Side-chain edits in a nanobody directed at a bacterial DUF3842 family protein

Target sequence: MALFYIFDTFSPGSDFYLRIAVVDGQGGGIGRHITIKLREELDPEVEILALGTNAAATVAMLKAGANEGATGERAIIYNAPRVDAITGSVAIILADAMLGEVTPAVAAAIAASPARKFLLPINKAGVEIIGVTPEPLPHLIDALARRLKTFCEGGCRRDV

Starting nanobody sequence: QVQLVESGGGLVQAGGSLRLSCAVSGRTDSIQTVGWFRQAPGKEREFVAGIRWISGRSYVADSAKGRFTISRDNAKNSVYLQMDSLKPEDTALYYCAASRSARSSKLPDPDAWDYWGQGTQVTVSS

Modelled complex:
Amino acid sequence: MALFYIFDTFSPGSDFYLRIAVVDGQGGGIGRHITIKLREELDPEVEILALGTNAAATVAMLKAGANEGATGERAIIYNAPRVDAITGSVAIILADAMLGEVTPAVAAAIAASPARKFLLPINKAGVEIIGVTPEPLPHLIDALARRLKTFCEGGCRRDV
Amino acid sequence: QVQLVESGGGLVQAGGSLRLSCAVSGRTDSIQTVGWFRQAPGKEREFVAGIRWISGRSYVADSAKGRFTISRDNAKNSVYLQMDSLKPEDTALYYCAASRSARSSKLPDPDAWDYWGQGTQVTVSS
Repeated sequence: MALFYIFDTFSPGSDFYLRIAVVDGQGGGIGRHITIKLREELDPEVEILALGTNAAATVAMLKAGANEGATGERAIIYNAPRVDAITGSVAIILADAMLGEVTPAVAAAIAASPARKFLLPINKAGVEIIGVTPEPLPHLIDALARRLKTFCEGGCRRDV
Repeated sequence: QVQLVESGGGLVQAGGSLRLSCAVSGRTDSIQTVGWFRQAPGKEREFVAGIRWISGRSYVADSAKGRFTISRDNAKNSVYLQMDSLKPEDTALYYCAASRSARSSKLPDPDAWDYWGQGTQVTVSS
């Protein structure tokens, strides 16, 4: 069939795919919106791992299109060094953020992870990031998705 | 900018084992994948295994699945190919390679890999 030549792609299976963790707590609203946008913009091959500090956040991200999800402090600590990138609000690296749901151990594990961090500069922890222009959340999520798309496609421009 | 140095090749009898090492140095912040290719005399370079530089997720080509394992030691910036149950047809020059590409569909294509080592010879006698 000539069709398979049009879509001639090698597939090593999901165990090799890029994995991006979306981390959130509380009601999972930011994580949900990030996940929707990433599912829209990223190659379906890219795996989205939902990591919630609580079950409601995890479920919100799973319903938004994450491939897998896990909940709780141990799950986040375990998975933080086992993904290629981590995204969410900057609050996810701030100890006791989200009304204490981001425990010091969670914040440290994310911050210390070798994964690339793509963090929105919005938080309720009283942190101001100097040099960042205020933007509405939808604009920030669009920019985040563009940066993650570039991260995932770093070699796609080399197809020629 | 990125240098790859292979070691661990040699002569081994069929059924034996070898562990290849690839030391990765230089500007590694853009590297997405490190892998191994091999080239037997008179043949094209063949993809053997790959590993994501950051997450450590890995893939081994079907010809080596179950016999070869790829791993990474983050502390040493090194990638290893453990080769067990070696067969004479595994005889080849083994190359470490690195790619800035996140695309898994291009793993078998040598032209999709940006950096290459010098190669280390593996010879499996019957």

Residues are numbered sequentially along each chain, not by an antibody scheme. The site combines target loops around F16, E45 and D84 with a helical segment that includes F151 and C152. Initially, the binder's CDR1 meets target F151, its CDR2 reaches from F16 to D84, and its CDR3 touches F16, L18, E45 and C152, among others. None of these binders has been made or assayed; all structures and binding effects are computed.

Each step edits the template, meaning the best design so far. Edited residues are always the binder's, and the partners they touch are the target's.

Step 1. The edits are Q32F in CDR1 and R100N and S104G in CDR3. Q32 hydrogen-bonds to the target F151 backbone, R100 grazes G154, G155 and R158, and S104 lies against P12 and F16 while hydrogen-bonding to E45. The binder bearing these edits is predicted to underperform the template by a wide margin. It has no reliable docked position. Neither phenylalanine nor glycine can supply the original side-chain hydrogen bonds, which may explain the loss.

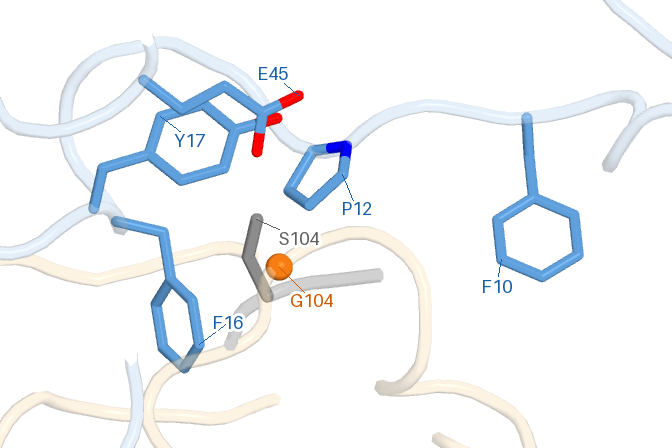
Binder edit S104G near target P12, F16 and E45, with the old side chain gray, the new one orange and target residues blue. Each close-up shows one of several predicted models, with close polar atoms joined by dashes; only those that persist from model to model count as bonds in the text.

Step 2. T33A shortens a CDR1 residue that only brushes target F16, and S104H replaces the serine beside P12, F16 and E45. The pair renders the binder neither more nor less potent in the prediction, so the template stays. The pose shifts: A33 meets F16, and H104 rests on F16 and Y17 with its backbone bonded to E45. Binder Y59 and L107 lose target F10, so gains and losses may cancel.

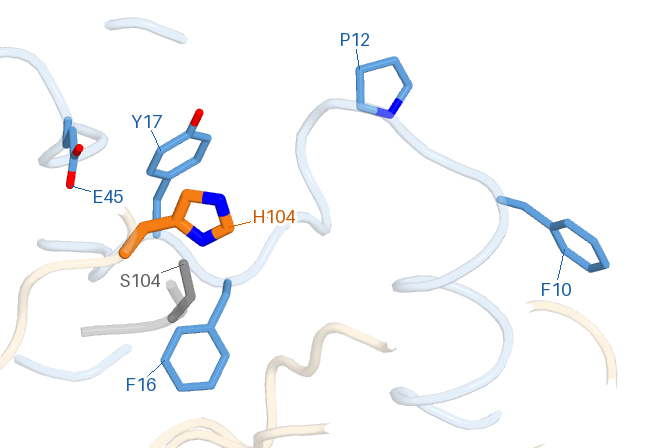
Binder edit S104H with target F16, Y17 and E45.

Step 3. S101G, R103Y and S105R all fall in CDR3. S101 and S105 lightly touch target G154 and F10, respectively, and R103 has no steady partner. Relative to the template, this variant is predicted to bind better, and it becomes the new template. Y103 lies against D43, V46, C152 and E153 and hydrogen-bonds to E153. R105 forms salt bridges with D43 and E45, while G101 makes only slight contact. A ring bridging loop and helix and a cation beside two carboxylates are both plausible contributors.

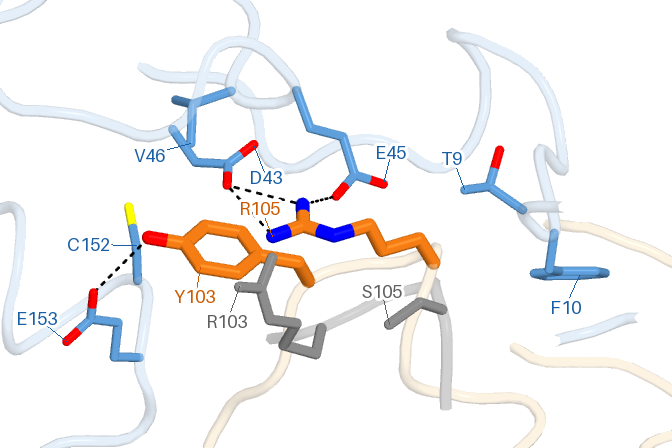
Binder edits R103Y and S105R with target D43, E45, V46, C152 and E153.

Step 4. Q32N shortens the glutamine that touches target L18 and bonds to the F151 backbone. S104Y replaces a serine that touches F16 and Y17 and bonds to E45 through both backbone and side chain. The binder bearing both is expected to underperform the template. N32 keeps the F151 bond but no longer reaches L18, and Y104 keeps F16 and Y17 but holds E45 by its backbone alone. Either loss could contribute.

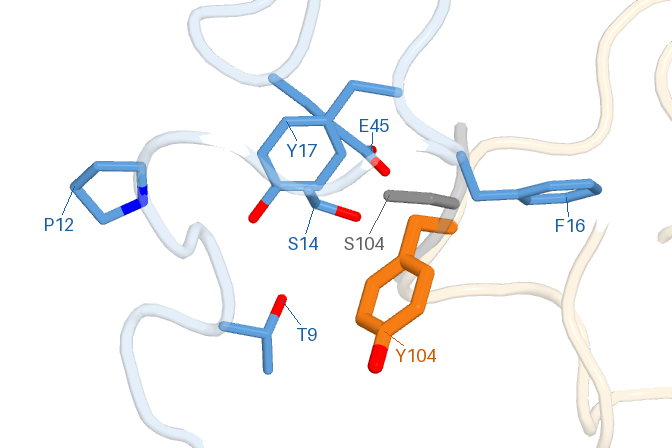
Binder edit S104Y with target F16, Y17 and E45.

Step 5. A102S adds a hydroxyl to a residue that grazes target C152, and Y103R removes the ring spanning D43, V46, C152 and E153. These edits are predicted to render the binder less potent. S102 gains contact with L18 and a bond to the C152 backbone, but R103 makes only a salt bridge with D43. An ion pair appears to be a poor substitute for the ring's broad contact and its bond to E153.

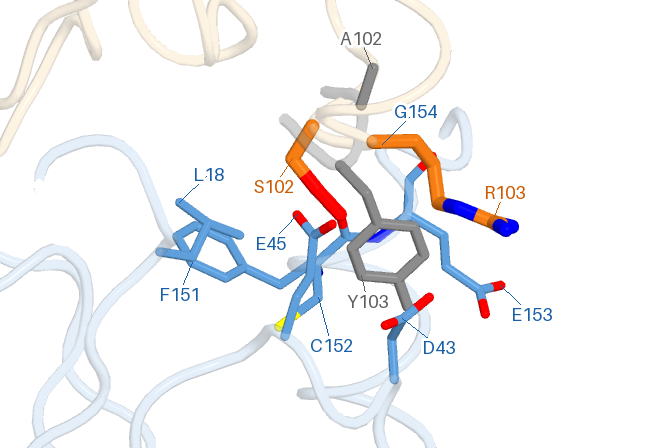
Binder edits Y103R and A102S with target L18, D43, C152 and E153.

Step 6. S55N and R57T in CDR2 accompany G101A in CDR3. S55 touches target V83 and hydrogen-bonds to D84. R57 bonds to the backbone of S14, D15 and Y17 and pairs with E47, while G101 skims C152 to G154. Relative to the template, the variant is expected to bind far worse. No dependable pose emerges. Threonine may be too short to reach the loop backbone, or asparagine too large beside D84.

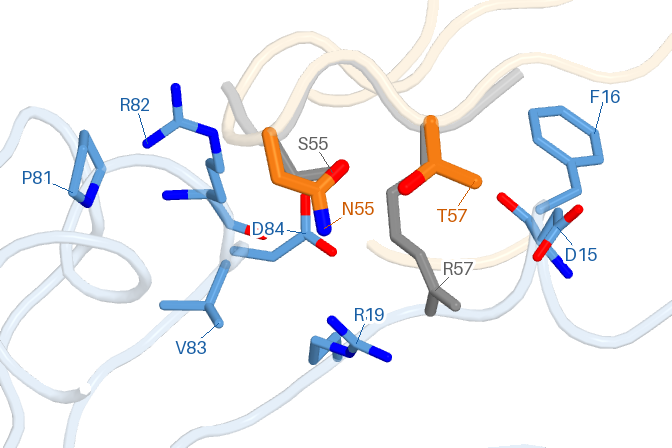
Binder edits R57T and S55N, laid onto the template's pose, with target D15, R19, V83 and D84.

Step 7. S104Y again replaces the serine at target F16, Y17 and E45, now with D114G at a CDR3 position lacking steady contact. The binder bearing this pair is predicted to fall far below the template. Y104 makes the same contacts as in step 4, and G114 finds no partner. The contacts do not explain so large a drop; glycine might loosen the base of CDR3.

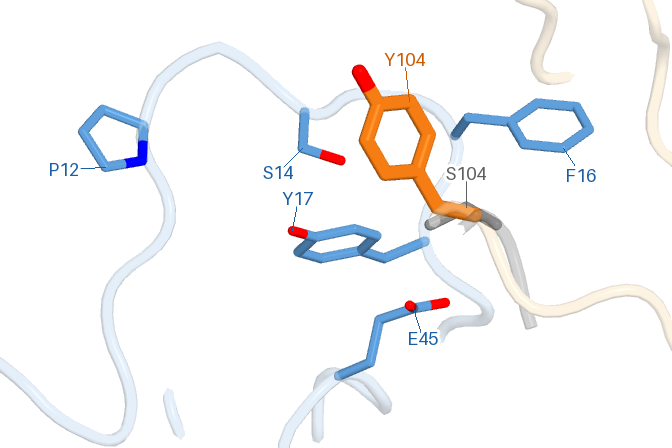
Binder edit S104Y with target S14, F16, Y17 and E45.

Step 8. R52Y and Y59S in CDR2 are combined with R105V. R52 bonds to the target F16 backbone and lies against F16 and L18, Y59 covers F10, P12 and F16, and R105 pairs with D43 and E45. The edits render the binder much less potent in the model. Its placement becomes uncertain, perhaps because the packing around F16 and the charge pairing with the acidic loop are disturbed together.

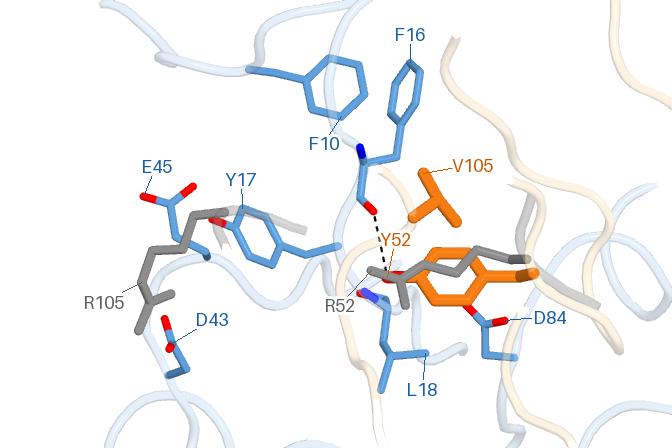
Binder edits R52Y and R105V with target F16, L18, D43 and E45.

Step 9. I54F enlarges a CDR2 residue resting on target P114 and A115. R57N replaces the arginine that bonds to the loop backbone and E47 but also sits near the like-charged R19. Relative to the template, the variant is predicted to bind about the same, and it is not kept. F54 reaches D84, A115, R116 and F151, while N57 retains only a bond to the D15 backbone. Wider packing and relief of repulsion may offset the lost bonds, so arginine is apparently not indispensable here.

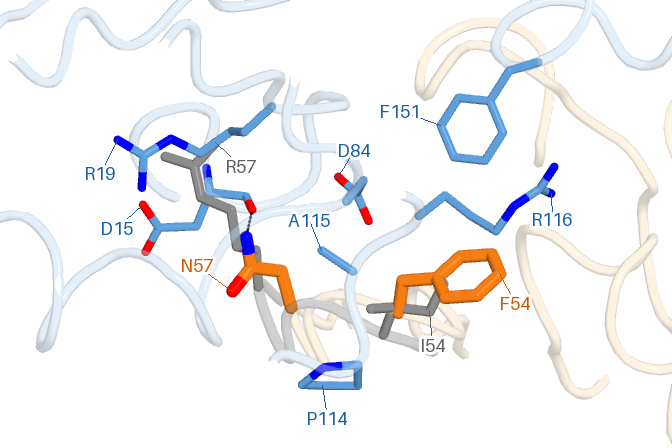
Binder edits R57N and I54F with target D15, R19, A115, R116 and F151.

Step 10. The edits are I54L, A102I and S104Y. I54 rests on target P114 and A115, A102 grazes C152, and S104 meets F16, Y17 and E45. The binder bearing all three is predicted to outperform the template and replaces it. L54 fits against A115, R116 and F151, I102 lightly touches L18 and C152, and Y104 covers S14, F16 and Y17. Binder Q32 gains a bond to the C152 backbone, and binder R57 a salt bridge with D84. Better nonpolar packing may be responsible, but given steps 4 and 7, any benefit of Y104 seems to depend on the accompanying edits.

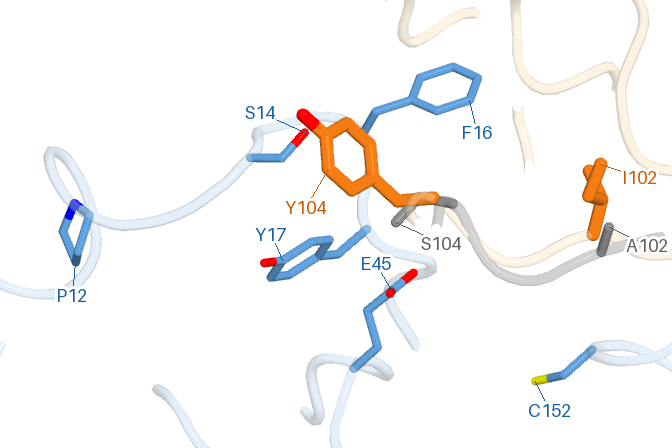
Binder edits S104Y and A102I with target S14, F16, Y17 and C152.

Step 11. I51Y in CDR2 joins I102L and R105G. I51 brushes target F16, I102 brushes L18 and C152, and R105 pairs with D43 and E45. The combination renders the binder far less potent, as modelled. No convincing complex forms. Removing the salt bridges is a likely cause, although tyrosine at 51 could also distort CDR2.

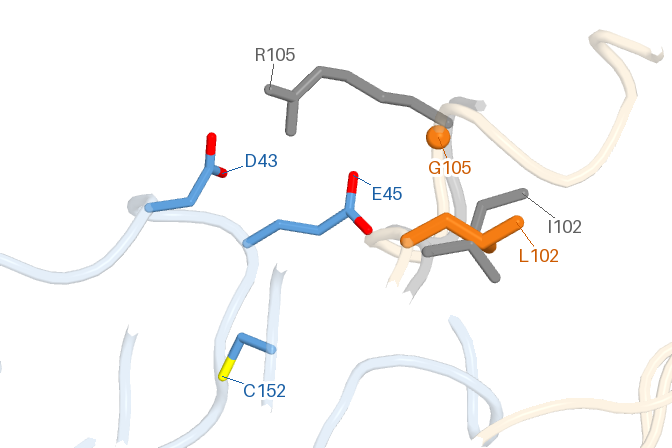
Binder edits R105G and I102L, laid onto the template's pose, with target D43, E45 and C152.

Step 12. L107I and P108K alter neighboring CDR3 residues. L107 lies against target F16, and P108 has no steady partner in this template. Relative to the template, the variant is expected to bind better, and both edits are carried forward. I107 still meets F16, K108 has no lasting contact, and binder Y104 gains target G13. These small differences hardly account for the improvement, which may reflect a change in loop shape.

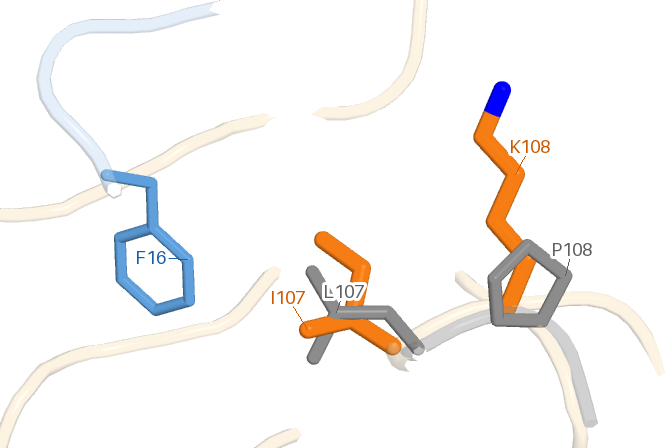
Binder edits L107I and P108K with target F16.

Step 13. The edits are Y59H, R105Y and D114L. Y59 touches target F16, R105 pairs with D43 and E45, and D114 now forms a salt bridge with R157. The binder bearing them is expected to underperform the template. H59 still touches F16 and Y105 keeps the backbone bond to E45, but the salt bridges at both 105 and 114 disappear. Lost charge pairing is the simplest interpretation.

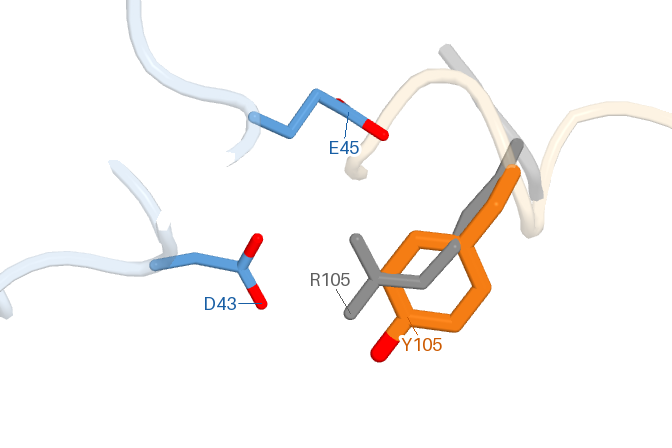
Binder edit R105Y with target D43 and E45.

Step 14. G50I and L54M in CDR2 accompany R100T. G50 grazes target F16, L54 fits against A115, R116 and F151, and R100 touches G154 near the like-charged R157. The edits are computed to render the binder much less potent. The pose shifts, with I50 meeting F16, M54 spreading onto D84 and P114, and T100 only skimming G154. Binder Q32 loses L18 and its C152 bond. Added bulk at 50 may displace the binder, outweighing any relief of repulsion.

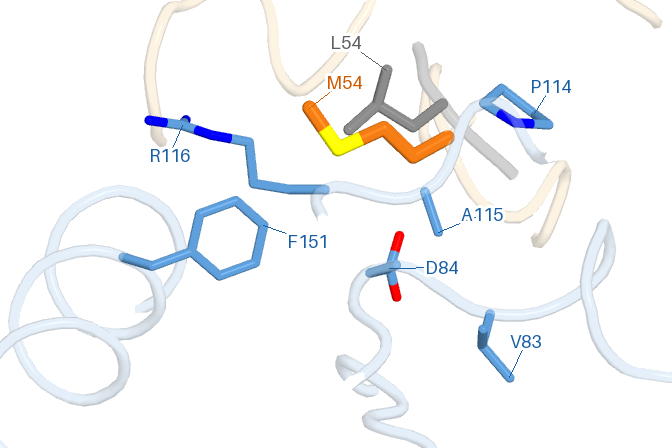
Binder edit L54M with target D84, P114, A115, R116 and F151.

Step 15. G101S is paired with Y103R. The G101 backbone bonds to target R157, and Y103 spans L18, D43, E45, C152 and E153. Relative to the template, the variant is predicted to bind far worse. S101 bonds to the C152 backbone instead of R157, and R103 pairs with D43 but loses L18 and the helix. As in step 5, arginine seems unable to bridge the site as tyrosine does, though again it is not the only edit.

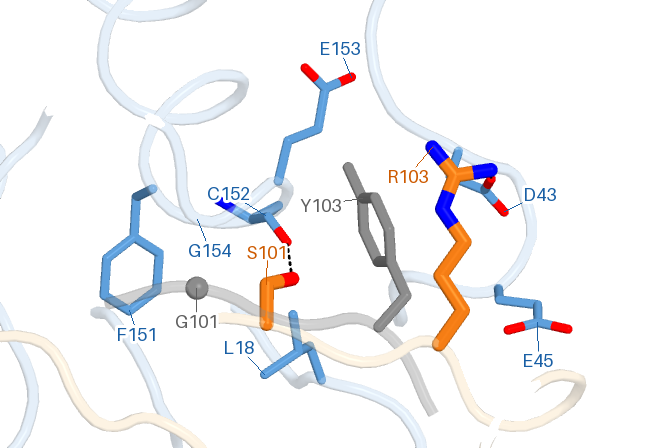
Binder edits Y103R and G101S with target L18, D43, E45, C152 and E153.

Step 16. R57Y and S58F place two rings in CDR2. R57 bonds to the backbone of target D15 and Y17 and pairs with D84, while S58 only brushes F16. The binder bearing both is predicted to underperform the template severely. It settles into no reliable pose. Tyrosine cannot reproduce the arginine's polar network, and adjacent rings may crowd the loop.

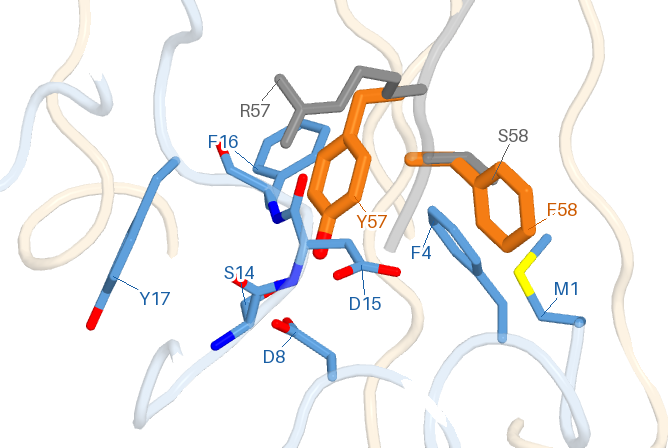
Binder edits R57Y and S58F, laid onto the template's pose, with target D15, F16 and Y17.

Step 17. S99D and D114A change two CDR3 residues that engage target R157, by a hydrogen bond and a salt bridge respectively. They are predicted to render the binder far less potent. D99 bonds to the G155 backbone rather than R157, and A114 has no steady contact. The carboxylate evidently does not serve the same purpose at 99, and releasing R157 may weaken this edge of the interface.

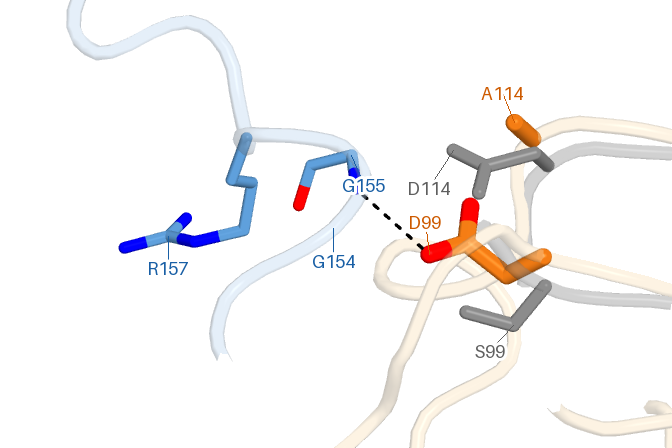
Binder edits S99D and D114A with target G154, G155 and R157.

Step 18. The edits are Q32A, R57F and Y104L. Q32 bonds to the backbone of target F151 and C152, R57 holds D15, Y17 and D84, and Y104 covers G13, F16 and Y17. Relative to the template, the variant is expected to bind far worse. No trustworthy pose is found, plausibly because two polar anchors and an aromatic contact are removed at once.

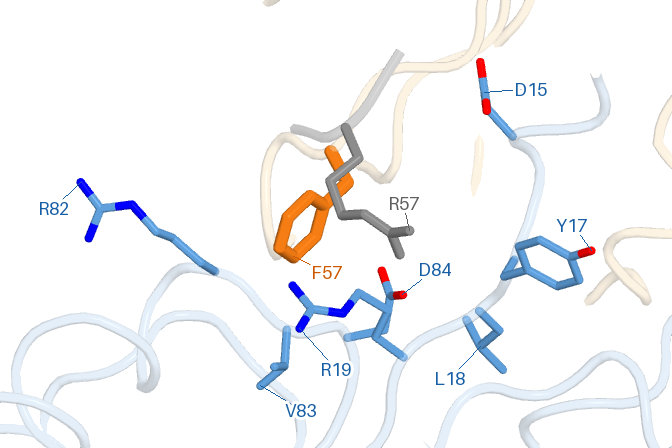
Binder edit R57F with target D15, Y17, R19 and D84.

The best design is the template from step 12, carrying I54L, S101G, A102I, R103Y, S104Y, S105R, L107I and P108K. It is predicted to bind far better than the starting nanobody, and its interface is modelled with confidence.

Final nanobody sequence: QVQLVESGGGLVQAGGSLRLSCAVSGRTDSIQTVGWFRQAPGKEREFVAGIRWLSGRSYVADSAKGRFTISRDNAKNSVYLQMDSLKPEDTALYYCAASRGIYYRKIKDPDAWDYWGQGTQVTVSS

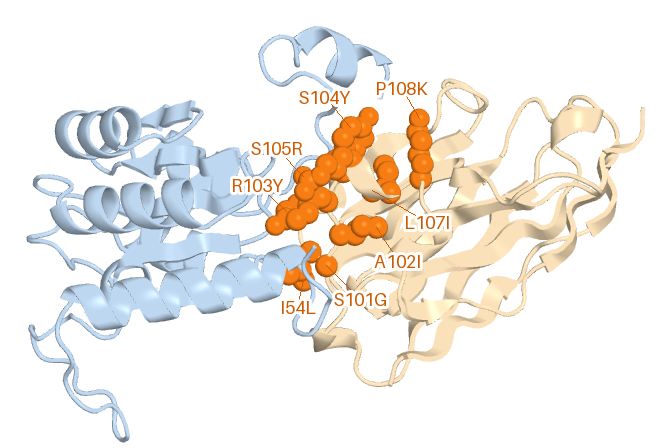
The whole final complex, with the target pale blue, the binder pale orange and side chains that differ from the start shown as orange spheres.

Because every step combines edits, preferences at single positions remain inferences. The predictions favor a binder that surrounds target F16, here with T33, R52, Y59, Y104 and I107, and that places a medium-sized hydrophobic residue at 54 against target A115, R116 and F151. They favor tyrosine at 103 to bridge the target's acidic loop and helix, arginine at 105 for target D43 and E45, and aspartate at 114, supported by S99, for target R157. Glutamine at 32 suits the exposed backbone of target F151 and C152, and a small hydrogen-bonding residue at 55 suits target D84. Position 57 appears to need a donor that reaches the target D15 backbone, either arginine or, alongside F54, asparagine.

The predictions argue against removing the charges at 105 and 114, returning 103 to arginine, replacing Q32, or putting a ring at 57. Added bulk at 50, 51 or 58 also appears only in variants predicted to bind far worse.